Nanobody mutations against a Roseateles DUF2917 protein

The target is a DUF2917 domain-containing protein from Roseateles.

Target sequence: MDSTITRTEITALPGSQRQQLELPASAASQLLKLRPGQRLLVQVSQGCLWLTRDGHLDDIFLPRGAQLQLQQAGNYRLGAFGPADAAVITSAL

Starting nanobody, numbered sequentially along the chain: QVQLQESGGGLVQPGGSLRLSCAASGRTSDTLLMGWFRQAPGKGREFVASIYWRSGSTDYTDSVKGRFTISRDNAKNTMYLQMNNLKPEDTATYYCARAVRIGLSLTNVYRIHWGQGTQVTVSS

Backbone model:
Amino acid sequence: MDSTITRTEITALPGSQRQQLELPASAASQLLKLRPGQRLLVQVSQGCLWLTRDGHLDDIFLPRGAQLQLQQAGNYRLGAFGPADAAVITSAL
Amino acid sequence: QVQLQESGGGLVQPGGSLRLSCAASGRTSDTLLMGWFRQAPGKGREFVASIYWRSGSTDYTDSVKGRFTISRDNAKNTMYLQMNNLKPEDTATYYCARAVRIGLSLTNVYRIHWGQGTQVTVSS
């Protein structure tokens, strides 16, 4: 059987909803869906993060402690960038 | 657009060696780091090694430490991966990655450019 399946579908909720994502360095990226009108703050608490949006050309690198506000609806893929597992906190805005 | 040209992949016996190269277009001053990732059939893309462009500081995933050496030639804007003592589990498509500043340094947010990948097959 193929890879370890790390499946988390995260939908931003109204208010201050906060979630933590674990991103193993050797695993596939995790899917994060953002609905129209929603905004999400992504904070890297451990390791380093790479992030992409389906249908978009630019991938983003976030070192530990970096933050990025996601404002465009779509499917985002997040994965660890580096030898260490990454951990990411997502907060609804 | 920044482009990454990987080369050096191929078929090799267990215990053999290969040297991958990744040449990047663009200015060296905006590169934070470059790295290698790999993806085997049915698996996710995983980190292999990285090198910070200015300092030369390196990182490796545990499974390749002591066998793989990442290096760079800043003048040629080229990164290398020397792979020694190759094992069947090293079989994968190897992707070059380059993280660059996207403007103001205060944001601590970088753009990643990926290469197209080069195949490494280690087979007895």

Every structure and every verdict on binding here comes from computation, with no experimental measurement behind it.

1. What does N108V do in the binder's CDR3 loop? Prediction: The modelled interface deteriorates. Asn108 rests against target Pro63, whereas the valine mutant cannot be placed on the target with confidence. A branched, nonpolar side chain may suit this part of the loop less well than asparagine. The starting design remains the baseline.

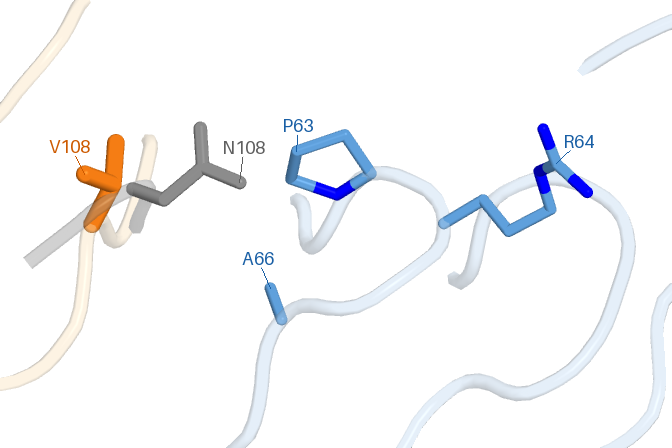
N108V is shown near target Pro63, Arg64 and Ala66, with the old side chain in gray, the new one in orange and target residues in blue. Throughout, dashed lines are the polar contacts of just the one model drawn; only those that persist from model to model count as bonds in the text.

2. Does lengthening an acidic side chain in CDR2, with D59E, matter? Prediction: The mutation is predicted to be tolerated, and the baseline is unchanged. Binder Asp59 lies against target Pro83, and glutamate does the same, so this contact appears to accept either length.

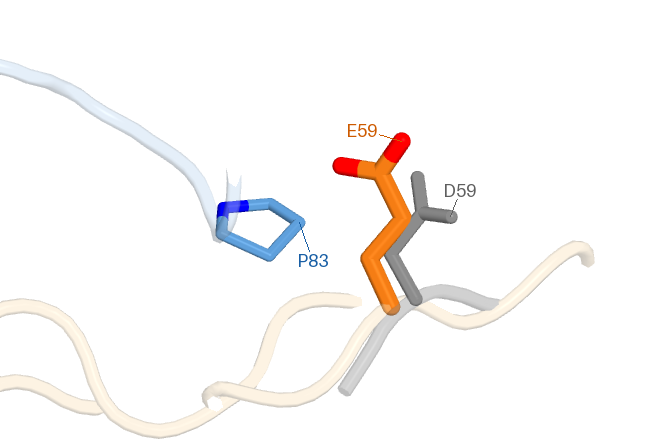
The binder's D59E mutation is shown beside target Pro83.

3. What follows when A99G removes a methyl group from CDR3? Prediction: The predicted effect is negative, and Ala99 stays. Its methyl group touches the ring of target Phe61, while the glycine mutant has no reliable binding arrangement. Lost nonpolar contact, a more flexible backbone or both could be responsible.

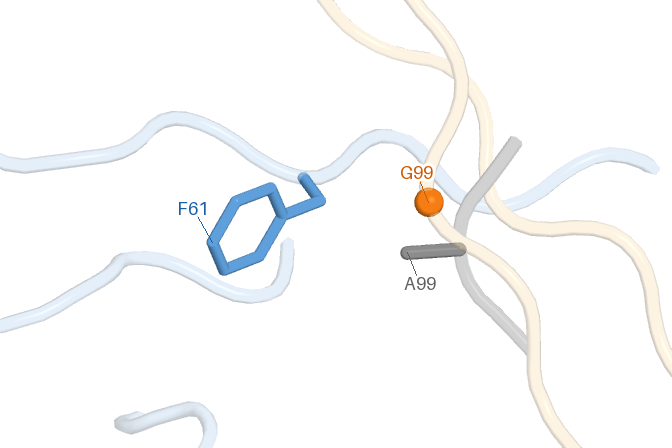
A99G is shown with target Phe61.

4. How does the binder respond to L32V in CDR1? Prediction: This mutation is predicted to diminish binding and is dropped. Leu32 also meets target Phe61, and with valine the binder's placement becomes uncertain. Valine is still hydrophobic but is shorter, so it may fail to reach the ring.

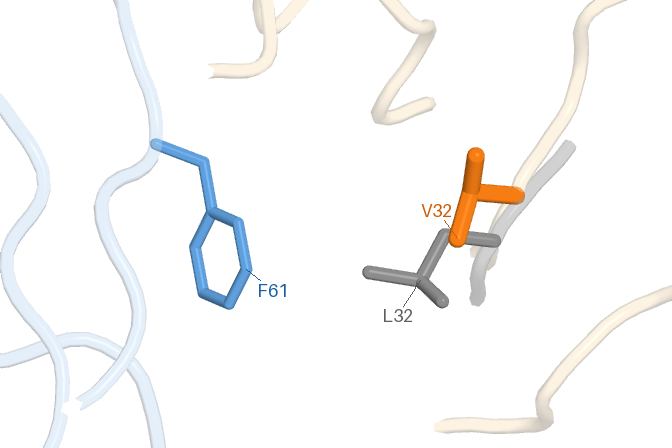
L32V is shown next to target Phe61.

5. What if I112A shortens a side chain near the end of CDR3? Prediction: Predicted affinity is far lower, so Ile112 is retained. It nestles among target Trp50, Asp59, Ile60, Phe61 and Phe81, and its backbone hydrogen-bonds to that of target Asp59. The alanine mutant yields no dependable complex. Alanine could in principle make the same backbone bond, which suggests that the hydrophobic bulk of isoleucine anchors this segment.

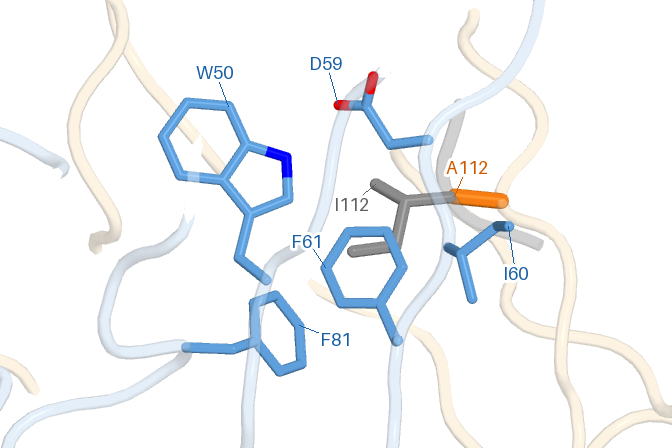
I112A is shown among target Trp50, Asp59, Ile60, Phe61 and Phe81.

6. What comes of introducing a hydroxyl group into CDR3 with V109T? Prediction: The change is predicted to be damaging and is not kept. Val109 sits against target Leu62, but the threonine mutant has no convincing fit to the target. The two side chains have nearly the same shape, so polarity at a hydrophobic contact is the likely cost.

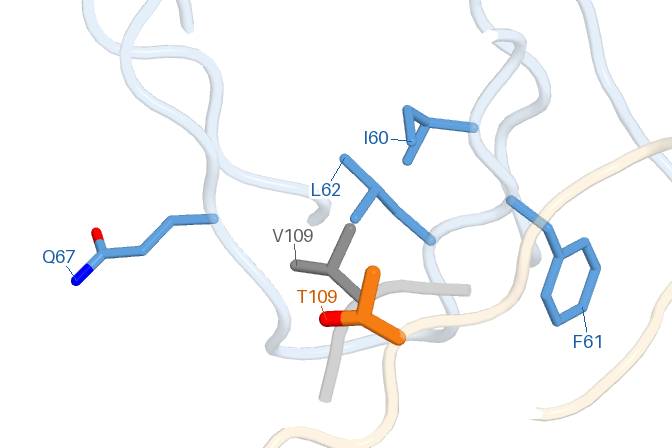
V109T is shown with target Ile60, Phe61, Leu62 and Gln67.

7. How does A99V, a modest enlargement in CDR3, fare? Prediction: The modelled interface improves, and this mutant becomes the baseline. Ala99 reaches only target Phe61, whereas Val99 touches both Phe61 and Phe81. Binder Ala97 loses its own contact with target Phe81, but spanning the aromatic rings with a branched hydrophobic group seems to outweigh that.

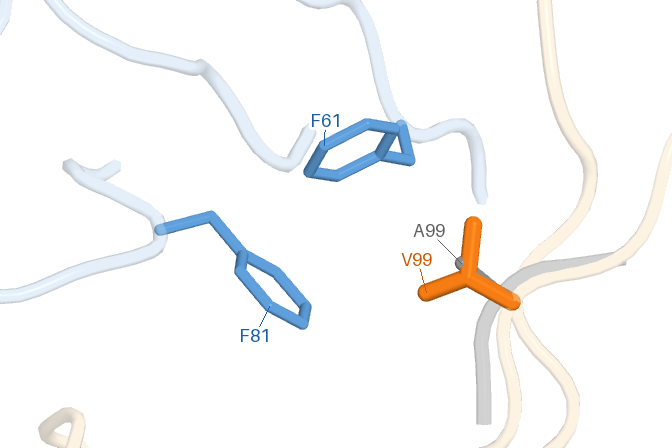
A99V is shown with target Phe61 and Phe81.

8. Does it matter if R111K exchanges one positive CDR3 residue for another? Prediction: Predicted affinity is about the same, and Arg111 stays. In this baseline the arginine only grazes target Asp58 and Asp59. Lysine forms a salt bridge with target Asp58, and binder Val109 gains contact with target Leu68, yet these additions bring no clear advantage.

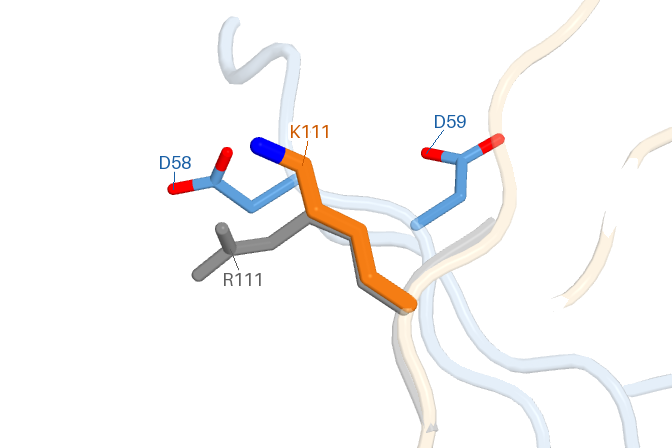
R111K is shown beside target Asp58 and Asp59.

9. What is the effect of trimming a CDR3 side chain with I102V? Prediction: It is predicted to diminish binding, so the baseline keeps Ile102. The isoleucine just brushes target Ile60, and valine makes no lasting contact with the target. So faint a contact explains the result only weakly, and Ile102 might also help support the loop.

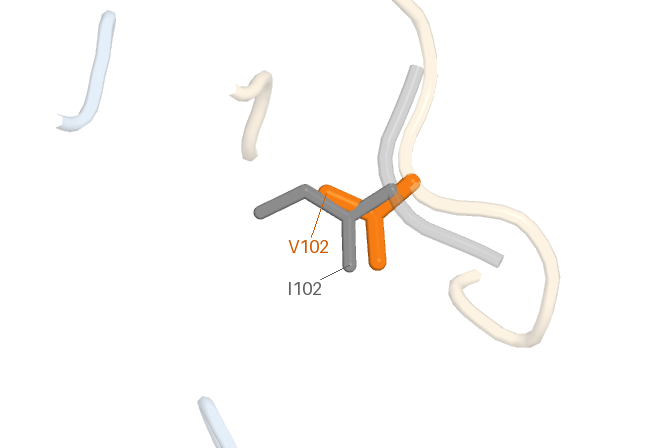
I102V is shown with the old binder laid onto the new pose and no target residue close enough to draw.

10. What happens when G103P puts proline in place of a CDR3 glycine? Prediction: The mutation is predicted to be advantageous and joins A99V in the baseline. Neither residue has a persistent contact with the target, so contacts do not explain the gain. Proline restricts the backbone and may hold the loop in a shape suited to binding.

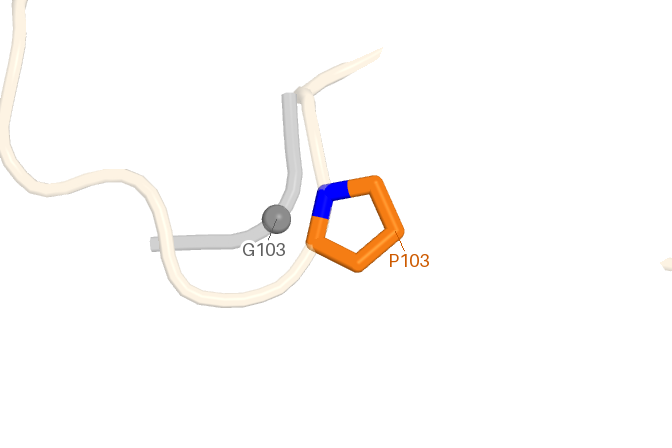
G103P is shown with no target residue near enough to draw.

11. What does proline do further along the loop, as N108P? Prediction: The predicted effect is negative, and the mutant is set aside. Asn108 now touches target Pro63 and Ala66, while proline keeps only Ala66, and binder Leu33 loses contact with target Phe61. Both proline and the earlier valine limit backbone geometry and lack a polar side chain, so either feature of asparagine may matter.

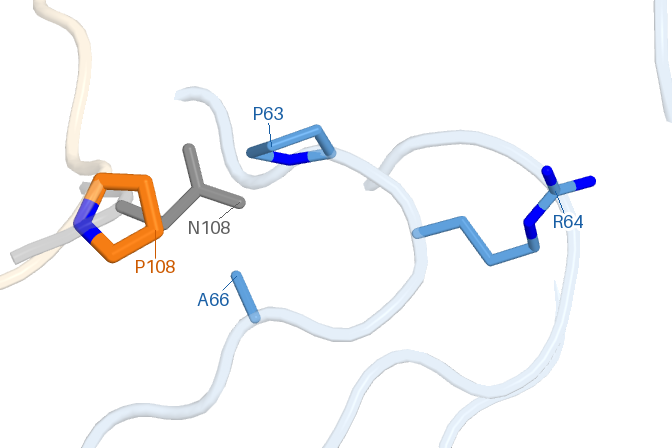
N108P is shown near target Pro63, Arg64 and Ala66.

12. And what about L106P, also in CDR3? Prediction: The modelled interface is essentially as good as before, and Leu106 is kept. Neither leucine nor proline engages the target consistently, and the loop appears able to accommodate either.

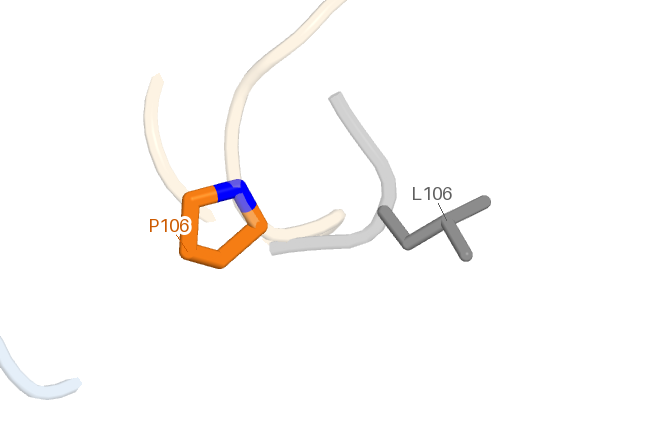
L106P is shown with no target residue in drawing range.

13. How does an aromatic ring in CDR3, introduced by V109Y, affect the design? Prediction: The modelled interface deteriorates sharply, so Val109 remains. Valine here contacts target Ile60, Leu62 and Leu68. Tyrosine meets the same residues, but neighbouring binder Asn108 loses contact with target Pro63, hinting that the ring displaces the loop. Together with V109T, this points to a site for a compact, nonpolar side chain.

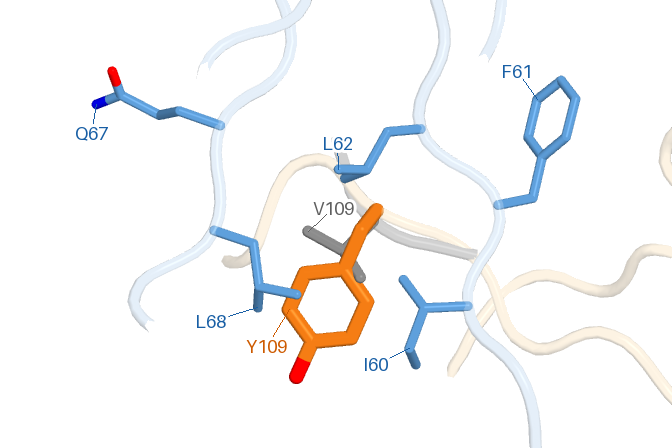
V109Y is shown among target Ile60, Phe61, Leu62, Gln67 and Leu68.

14. What if binder position 99 grows again, with V99Y? Prediction: This is predicted to be severely damaging, and the baseline stands. Val99 lies against target Phe61 and Phe81, while the tyrosine mutant has no trustworthy placement. Valine outperforms alanine, glycine falls below alanine, and tyrosine falls far below valine, which suggests a hydrophobic space of limited size.

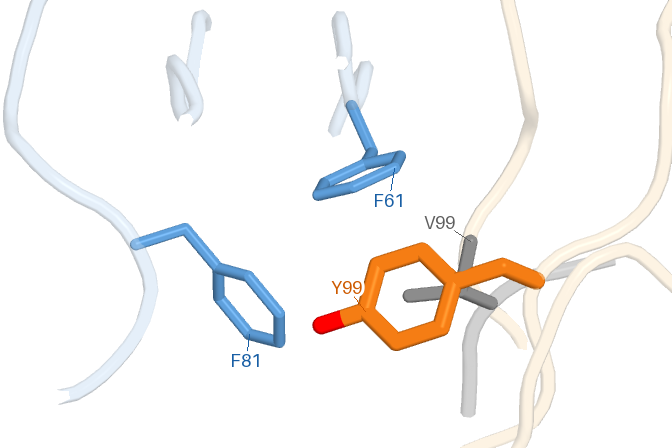
V99Y is shown with target Phe61 and Phe81.

15. What results from A97F at the base of CDR3? Prediction: It is predicted to boost binding and is carried forward with A99V and G103P. Ala97 touches target Phe81 in the current baseline, and phenylalanine keeps that partner. Binder Trp114 gains contacts with target Trp50 and Phe81, although binder Leu33 parts from target Phe81 and binder Val109 from target Ile60. A fuller aromatic cluster plausibly more than repays those losses.

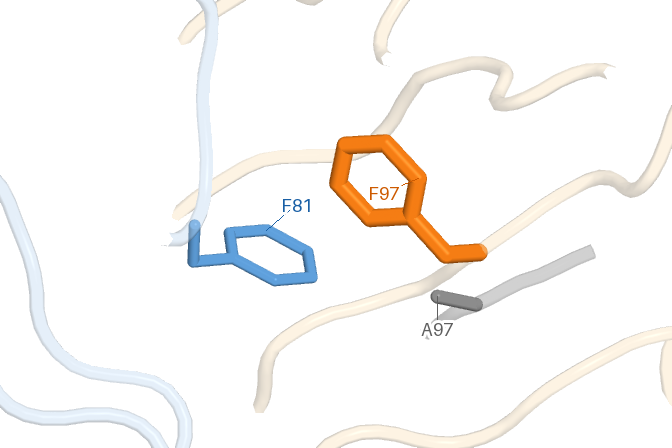
A97F is shown beside target Phe81.

16. How does Y110Q, replacing a CDR3 ring with an amide, turn out? Prediction: The predicted effect is strongly negative, and Tyr110 is retained. Tyrosine lies against target Phe61 and Pro63 and makes a backbone-to-backbone hydrogen bond with Phe61. Glutamine preserves that bond and the Phe61 contact but loses Pro63, and binder Leu32 and Leu33 both lose touch with target Phe61. The ring seems to organize the surrounding packing in a way that the backbone bond alone cannot.

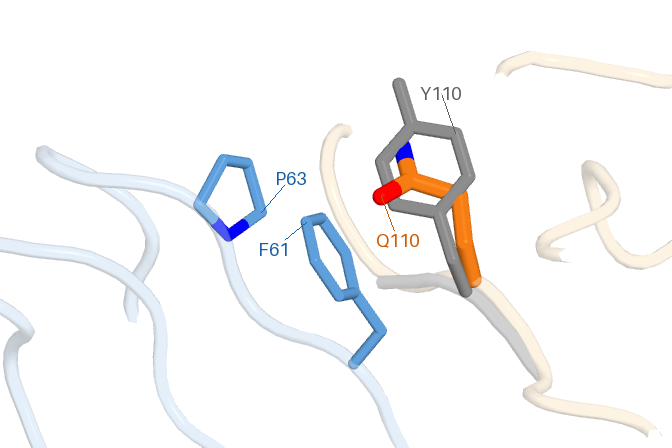
Y110Q is shown with target Phe61 and Pro63.

17. Does adding a ring elsewhere in CDR3, with S105Y, change anything? Prediction: The predicted effect is neutral, and Ser105 stays. Neither serine nor tyrosine holds a steady contact with the target, so the extra aromatic surface apparently finds no partner.

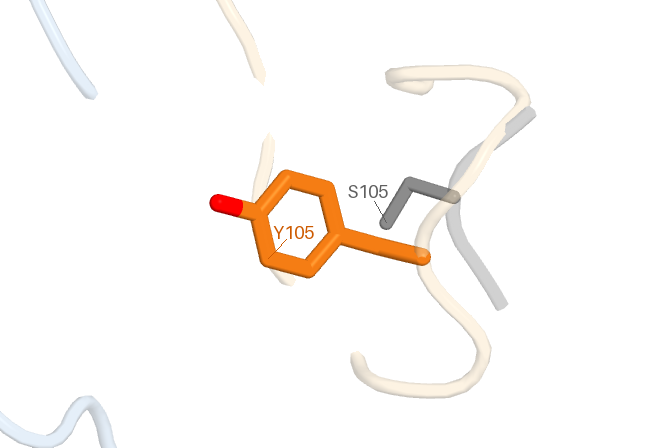
S105Y is shown with no target residue close enough to include.

18. What does a positive charge in CDR2, from S57R, do? Prediction: Predicted affinity is roughly unchanged, and the mutation is not adopted. Serine makes no sustained target contact, and neither does the much longer arginine, which probably leaves the charge with little to contribute.

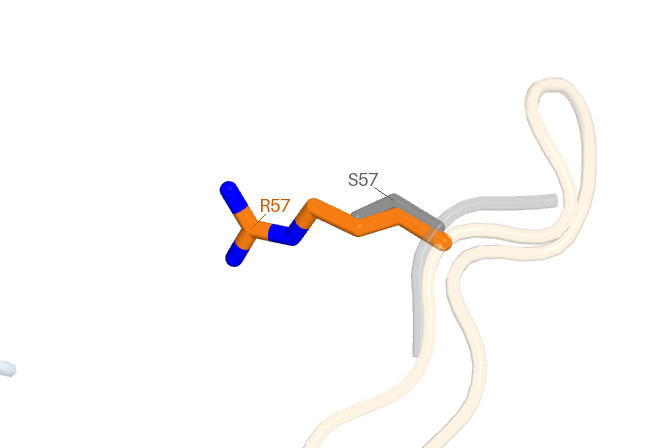
S57R is shown with no target residue near enough to appear.

19. What happens when R111S removes a positive charge from CDR3? Prediction: The mutation is predicted to be tolerated, leaving the baseline as it is. Arg111 now forms a salt bridge with target Asp58, whereas serine only skims target Asp59. With arginine, lysine and serine faring alike, the salt bridge appears to add little, perhaps because water competes well for these charges.

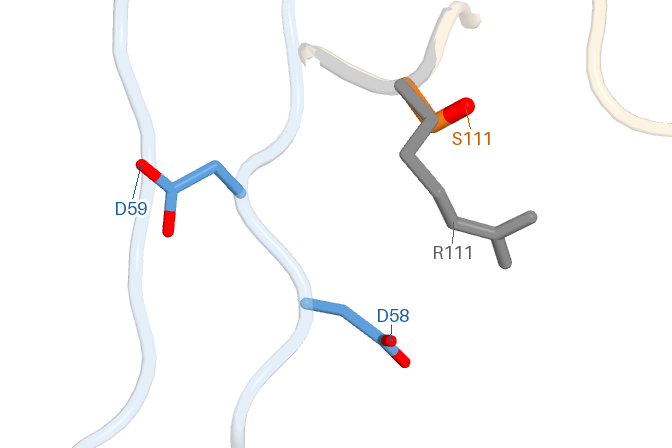
R111S is shown beside target Asp58 and Asp59.

The best design overall carries A97F, A99V and G103P. Its predicted affinity is far higher than that of the starting nanobody, and its interface is modelled with confidence.

Final sequence: QVQLQESGGGLVQPGGSLRLSCAASGRTSDTLLMGWFRQAPGKGREFVASIYWRSGSTDYTDSVKGRFTISRDNAKNTMYLQMNNLKPEDTATYYCFRVVRIPLSLTNVYRIHWGQGTQVTVSS

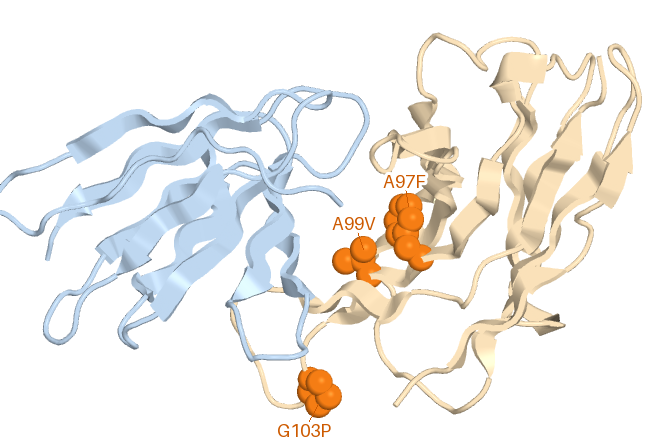
The whole final complex is shown with the target in pale blue, the binder in pale orange and the side chains that differ from the start as orange spheres.

What does this target want from a binder? The predictions favor closely fitted hydrophobic packing around target Trp50, Phe61 and Phe81, with backbone hydrogen bonds from binder Tyr110 to target Phe61 and from binder Ile112 to target Asp59. In CDR3 they favor a bulky aliphatic side chain at 112, aromatic rings at 97 and 110, and compact, nonpolar valines at 99 and 109. They also prefer binder Leu32, Ile102 and Asn108 to the alternatives tried, and Pro103 to glycine, possibly for loop shape.

The binder's framework completes the modelled interface, though no mutant tests it. Phe37 and Trp114 meet target Trp50 and Phe81, with Trp114 also hydrogen-bonding to target Asp59. Arg45 lies against target Met1 and Trp50, and Phe47 against target Gly82 and Pro83.

On the binder, the predictions argue against shrinking positions 32, 102 or 112, against glycine at 99, against tyrosine at 99 or 109, against polar replacements such as Thr109 and Gln110, and against valine or proline at 108. They are largely indifferent to the mutations tried at binder positions 57, 59, 105, 106 and 111, and they favor matching side-chain size to each hydrophobic site over adjusting charge.